Engineer: The target is isochorismatase from Mycobacteriales: MSSTVDRARIVRDVAEVLSMRAEQLGDDTDLTDEGLDSVRLMMLVEQWRADGADADFAELAEEQTVNAWVEVLCSR

The starting nanobody, numbered sequentially along its chain, is: QLQLVESGGGLVQAGGSMRLSCAASGSFTNYVDGWHRQAPGKQRELVAAIYRSMTIYDDSVKGRFTISRDNTKNTVYLQMNSLKVEDTAVYYCARLVKTEPITEYWGQGTQVTVSS

Analyst: Every structure and binding outcome here comes from prediction, and nothing has been measured.

Engineer: What happens with the binder changes Val32→Met in CDR1 and Leu96→Val in CDR3?

Analyst: A large predicted loss, so the starting design remains the template. Both original side chains touch the target's Val39, and Val32 also meets its Met43. The variant cannot be placed reliably. A longer side chain at 32 and a shorter one at 96 may fit this hydrophobic patch poorly, but their effects can't be separated.

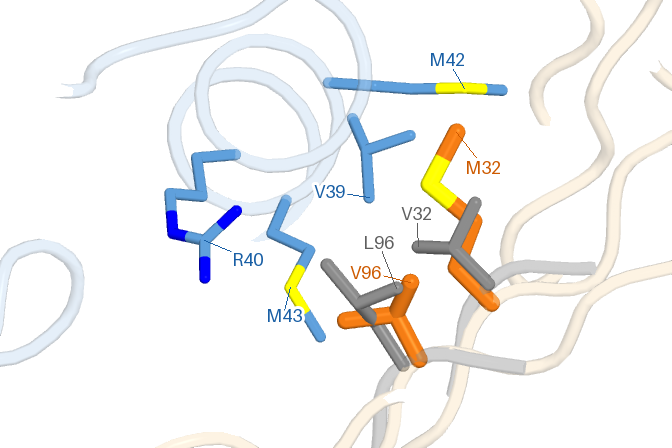
Val32→Met and Leu96→Val, with old side chains gray, new ones orange, and target Val39, Arg40, Met42 and Met43 blue. Only one of the repeated predictions is pictured each time, with dashes for its possible hydrogen bonds; the text counts only contacts that most of the models share.

Engineer: How about Val32→Leu with Glu100→Gln in CDR3?

Analyst: Computed binding goes up, and this becomes the template. Leu32 keeps target Val39 and Met43 and also reaches Met42 on the same helix. Gln100 rests against target Glu16, where Glu100 puts two negative charges together. Fuller packing and less repulsion could each help, although binder Ile102 loses touch with Met43.

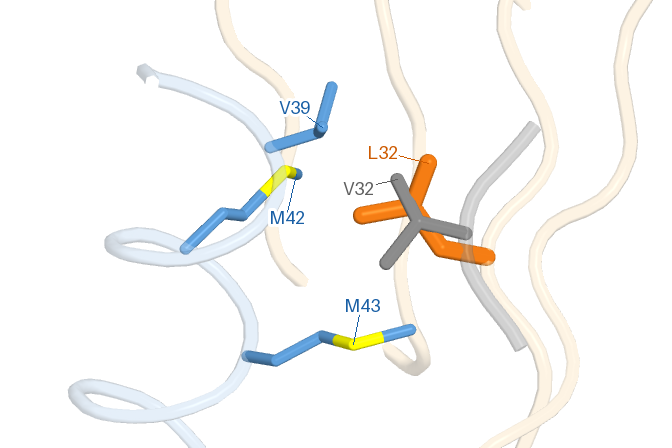
Val32→Leu beside target Val39, Met42 and Met43.

Engineer: And Ile56→Leu in CDR2, with Gln100→Tyr and Ile102→Met in CDR3?

Analyst: That is a predicted gain, and all three carry forward. Met102 keeps target Val17, adds Met43 and makes a backbone hydrogen bond with Ser19. Binder Leu96 picks up target Arg40 and Met43. Position 56 still meets target Ser38, Met42 and Phe57, while 100 trades target Glu16 for a glancing contact with Met20. Broader CDR3 packing is a plausible reason.

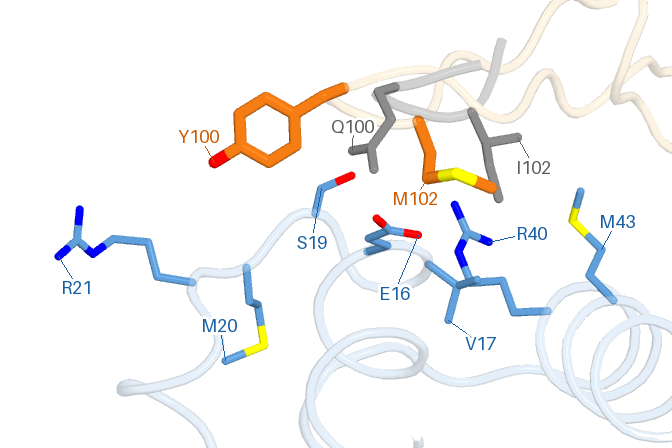
Ile102→Met and Gln100→Tyr near target Glu16, Val17, Ser19, Met20 and Met43.

Engineer: What do Leu56→Ile, Thr99→Gly and Met102→Tyr do together?

Analyst: The design scores far below the template. The binder sits differently: Ile56 moves to target Met43 and Glu46, and Tyr102 to Asp37. Thr99 in CDR3 has no consistent partner, and Gly99 only grazes target Gly35. Glycine may loosen the loop, though this design alone can't single it out.

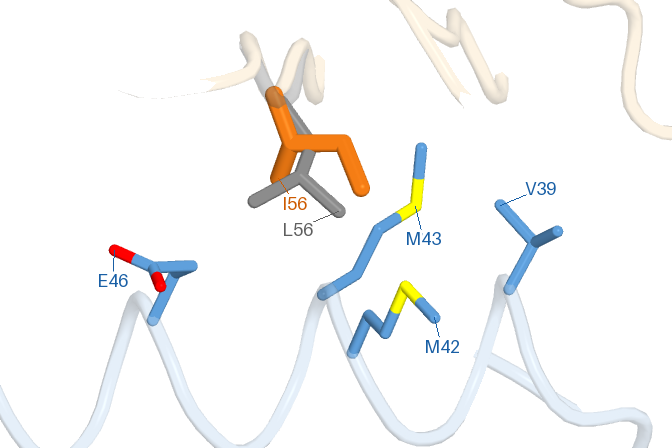
Leu56→Ile near target Val39, Met42, Met43 and Glu46, with the old binder laid onto the new pose.

Engineer: What about Leu32→Ile with Lys98→Asn in CDR3?

Analyst: Computed binding drops sharply. Lys98 forms a salt bridge with target Glu16, lies against Met43 and Gln47, and hydrogen-bonds to Gln47. The short, neutral Asn98 merely brushes Glu16. Ile32 keeps leucine's partners, but binder Leu96 loses Met43. The contacts point toward lysine's lost reach and charge without clearing isoleucine.

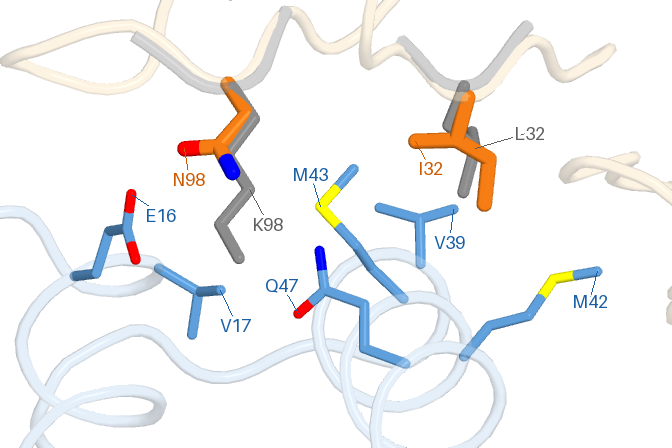
Leu32→Ile and Lys98→Asn with target Glu16, Val39, Met42, Met43 and Gln47.

Engineer: And Lys98→Arg with Met102→Phe?

Analyst: A predicted loss. Arg98 preserves the salt bridge to target Glu16 and the hydrogen bond to Gln47, but not lysine's packing against Met43 and Gln47. Phe102 retains methionine's contacts and adds Glu16. Positive charge at 98 may be insufficient without the right shape.

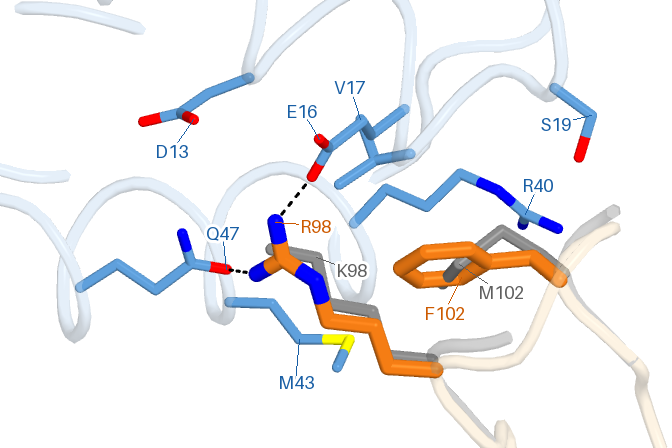
Met102→Phe and Lys98→Arg among target Glu16, Val17, Ser19, Met43 and Gln47.

Engineer: How does Leu32→Val with Met102→Tyr fare?

Analyst: It scores about level with the template, which stays. Val32 falls short of target Met42. Tyr102 covers target Glu16, Val17 and Met43 without the backbone bond to Ser19, and binder Lys98 loses its Glu16 salt bridge and Met43 contact. Gains and losses may cancel.

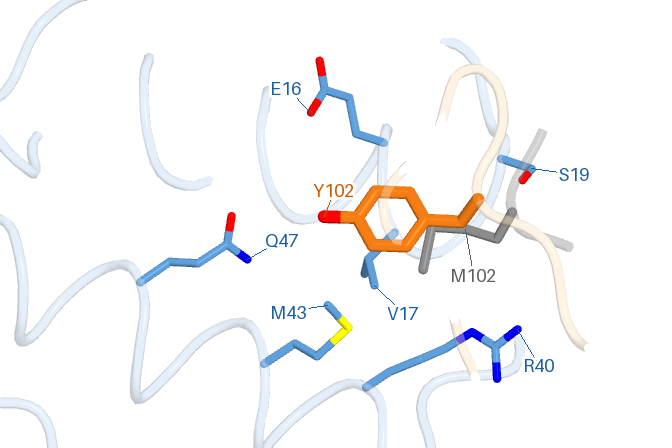
Met102→Tyr beside target Glu16, Val17, Ser19 and Met43.

Engineer: And Leu56→Ile with Met102→Tyr?

Analyst: This scores above the template and replaces it. Ile56 keeps target Ser38, Met42 and Phe57. Tyr102 again spreads over target Glu16, Val17 and Met43, with the same losses at Ser19 and binder Lys98. A broad ring may suit that surface, or isoleucine may fit better. The earlier design with these changes plus Thr99→Gly differs only by the glycine, which ties its large predicted loss to that change.

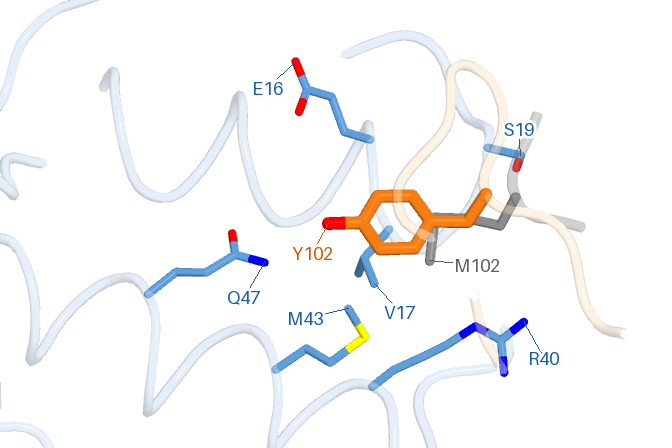
Met102→Tyr with target Glu16, Val17, Ser19, Arg40, Met43 and Gln47.

Engineer: What comes of Leu32→Val, Lys98→Tyr and, also in CDR3, Glu104→Asn?

Analyst: A large predicted loss. Glu104 forms a salt bridge with target Arg40, despite lying near the acidic Asp37, whereas Asn104 has no lasting contact. Tyr98 leaves target Gln47 for Glu16, Val17 and Met43, and Val32 gives up Met42. Binder Met54 gains target Val45, but the new packing apparently can't make up for what is lost.

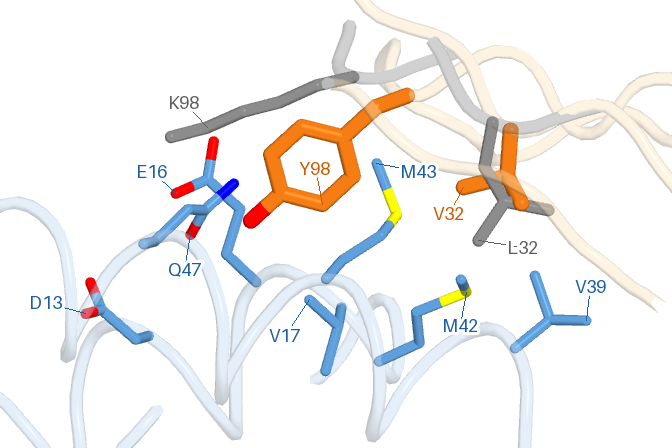
Lys98→Tyr and Leu32→Val near target Glu16, Val17, Met42, Met43 and Gln47.

Engineer: What about Leu32→Val, Tyr100→Glu and Glu104→Asp?

Analyst: Computed binding falls steeply. No dependable pose emerges, so any explanation rests on the template. There Tyr100 skims target Glu16, which a glutamate could repel. Aspartate keeps the charge at 104 but may be too short for target Arg40, and valine offers less hydrophobic surface.

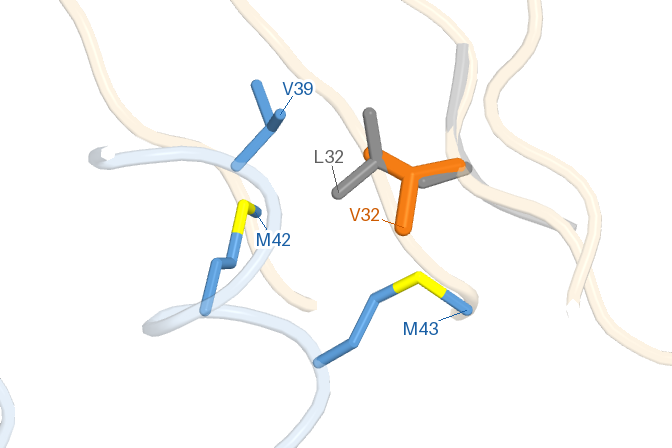
Leu32→Val by target Val39, Met42 and Met43, with the variant laid onto the template's pose.

Engineer: And Lys98→Thr with Tyr102→Phe?

Analyst: That design scores far below the template. Phe102 has the same partners as tyrosine, while Thr98 touches target Met43 and makes a backbone hydrogen bond with Gln47. The pose shifts, binder Tyr51 loses its hydrogen bond to Gln47, and binder Leu96 leaves target Arg40. Shortening 98 or removing the hydroxyl at 102 may thus disturb contacts elsewhere.

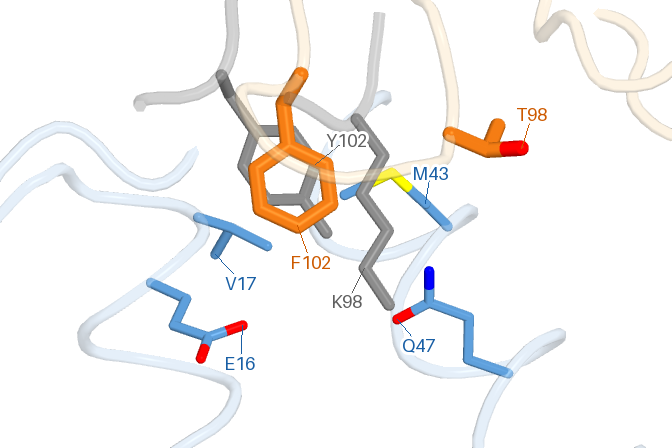
Tyr102→Phe and Lys98→Thr with target Glu16, Val17, Met43 and Gln47.

Engineer: How do Leu32→Val, Lys98→Arg and Tyr100→Glu do?

Analyst: They give a large predicted loss. The binder's placement is too uncertain to read contacts from. A smaller side chain by target Met42, a bulkier one by Gln47 and an acid near Glu16 might each contribute.

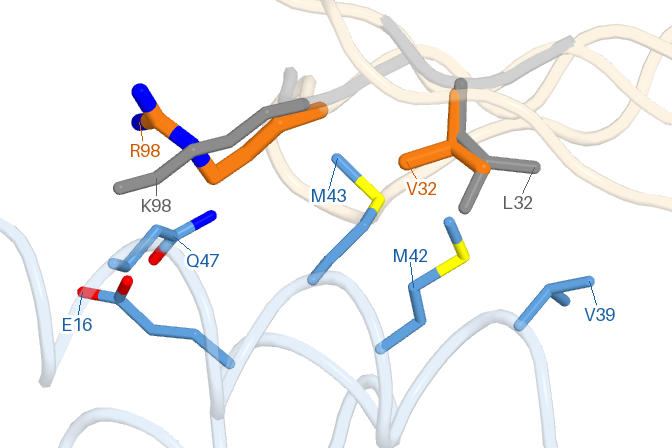
Lys98→Arg and Leu32→Val near target Glu16, Met42, Met43 and Gln47, with the variant laid onto the template's pose.

Engineer: What happens with Ile50→Asp and Tyr51→Met in CDR2, plus Leu96→Asp?

Analyst: Computed binding goes far down, and no trustworthy pose remains. In the template, Tyr51 lies across target Met42, Met43 and Glu46 and hydrogen-bonds to Gln47. Leu96 meets target Arg40 and Met43, and Ile50 just reaches Met42. Removing the ring and placing two acids by this hydrophobic patch is probably costly, since charged groups resist leaving water.

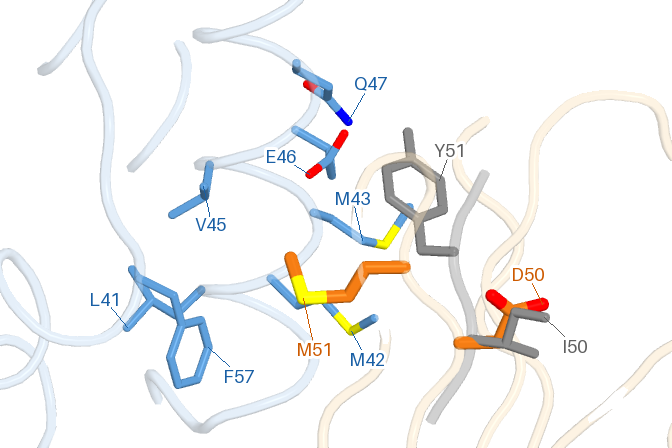
Tyr51→Met and Ile50→Asp near target Met42, Met43, Glu46 and Gln47, with the variant laid onto the template's pose.

Engineer: And just Leu32→Val with Lys98→Arg?

Analyst: It scores below the template. Val32 loses target Met42, and Arg98 hydrogen-bonds to Gln47 without lying against it. Binder Tyr51 loses its own Gln47 bond, and binder Met54 leaves target Phe57. The design that also carries Tyr100→Glu fares worse still, so that acid is harmful in this background.

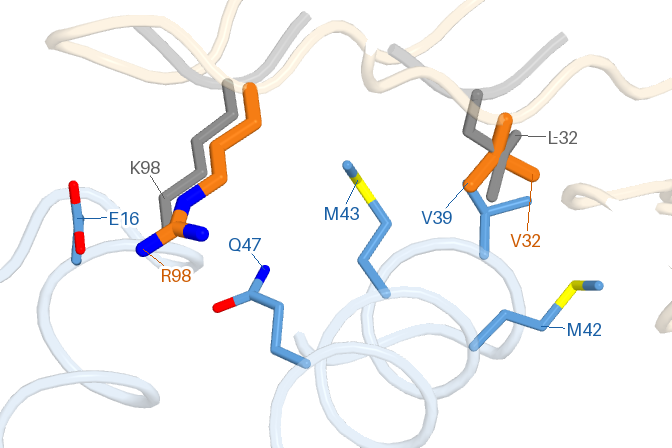
Leu32→Val and Lys98→Arg beside target Val39, Met42, Met43 and Gln47.

Engineer: What about Leu32→Gly with Tyr51→Pro?

Analyst: The predicted loss is large. Gly32 has only a faint contact with target Met43, and Pro51 keeps Met42 and Met43 but not Glu46 or Gln47. Binder Ala49, Met54 and Lys98 also lose packing. Binder Arg52 and Ser53 gain hydrogen bonds to Glu46, which seem a poor exchange for two bulky side chains on the helix.

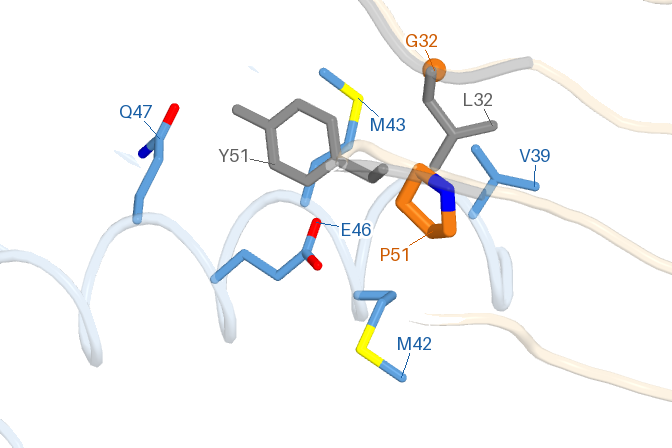
Tyr51→Pro and Leu32→Gly with target Val39, Met42, Met43, Glu46 and Gln47.

Engineer: And Met54→Ser in CDR2 with Tyr102→Ser?

Analyst: Computed binding goes down a long way. Ser54 hydrogen-bonds to target Glu46 but lacks methionine's contacts with Met42 and Phe57. Ser102 only skims target Glu16, Val17 and Ser19, and binder Ala49 loses Met42. Binder Lys98 regains its Glu16 salt bridge and Met43 contact, yet the lost hydrophobic coverage appears to matter more.

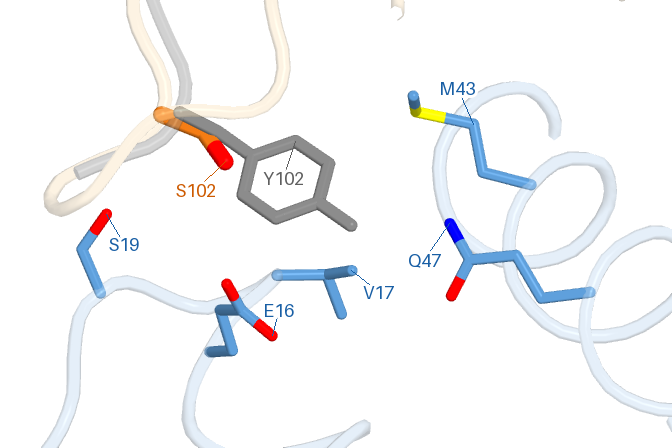
Tyr102→Ser near target Glu16, Val17, Ser19 and Met43.

Engineer: How does Leu96→Glu with Glu104→Ser fare?

Analyst: It scores far below the template. The salt bridge with target Arg40 passes from 104 to Glu96, as does the closeness to Asp37, and Ser104 holds no regular contact. The binder adopts another pose, with 96 off target Met43. The bridge alone seems insufficient when it comes at the expense of the leucine.

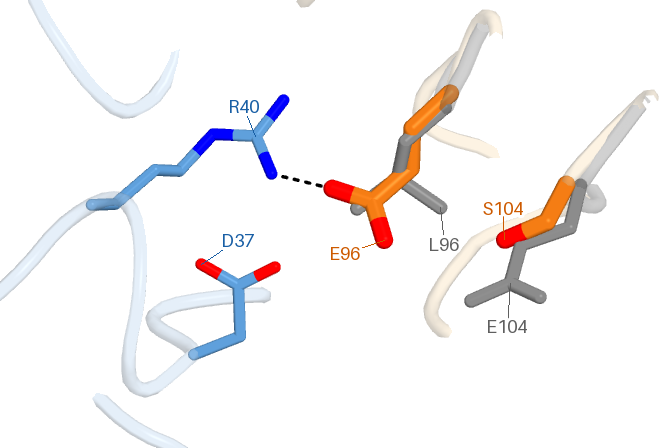
Leu96→Glu and Glu104→Ser by target Asp37 and Arg40, with the old binder laid onto the new pose.

Engineer: And Lys98→Arg with Tyr100→Glu?

Analyst: A predicted loss. Arg98 gains a salt bridge with target Glu16 and still touches Gln47, but loses the hydrogen bond there. Glu100 has no stable partner, perhaps because Glu16 repels it. The design with these changes plus Leu32→Val fares worse still, which supports leucine at 32 in this background.

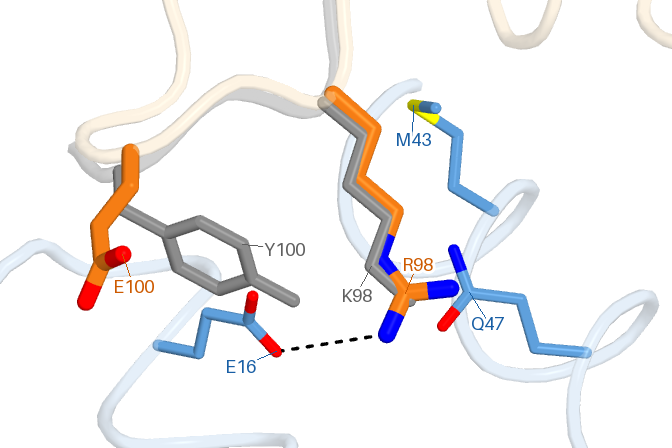
Lys98→Arg and Tyr100→Glu with target Glu16, Met43 and Gln47.

Engineer: Which design is best overall?

Analyst: The current template, which scores far above the start and has a confidently predicted interface. Its net changes are Val32→Leu, Glu100→Tyr and Ile102→Tyr: QLQLVESGGGLVQAGGSMRLSCAASGSFTNYLDGWHRQAPGKQRELVAAIYRSMTIYDDSVKGRFTISRDNTKNTVYLQMNSLKVEDTAVYYCARLVKTYPYTEYWGQGTQVTVSS

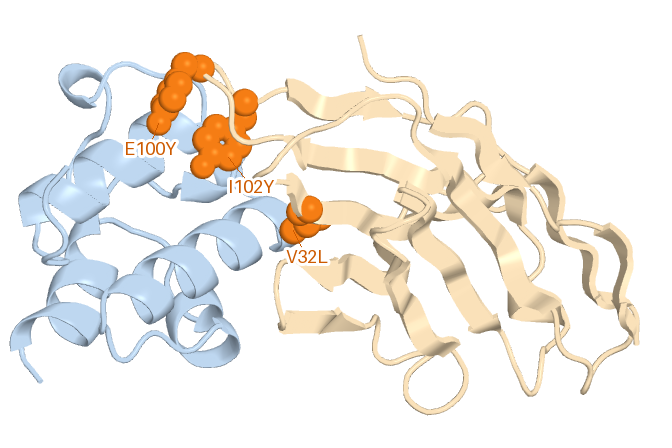
The final complex, with the target pale blue, the binder pale orange and side chains that differ from the start as orange spheres.

Engineer: What does this target want from a binder?

Analyst: The predictions favor hydrophobic coverage of the helix bearing target Val39, Met42 and Met43. Binder Leu32, Tyr51, Met54, Ile56 and Leu96 supply it, alongside Ala49 and the framework's Leu46. Around that core, they favor tyrosine at 102 over target Glu16 and Val17, lysine at 98 for target Gln47, glutamate at 104 for target Arg40, and a neutral residue at 100.

They disfavor glycine at 99, acids at 50, 96 or 100, small side chains at 32, 51, 54 or 102, replacing Lys98, and shortening or neutralizing Glu104. Most of these preferences are inferred from combined changes, and the most direct comparisons support Leu32, Thr99 and keeping glutamate away from 100.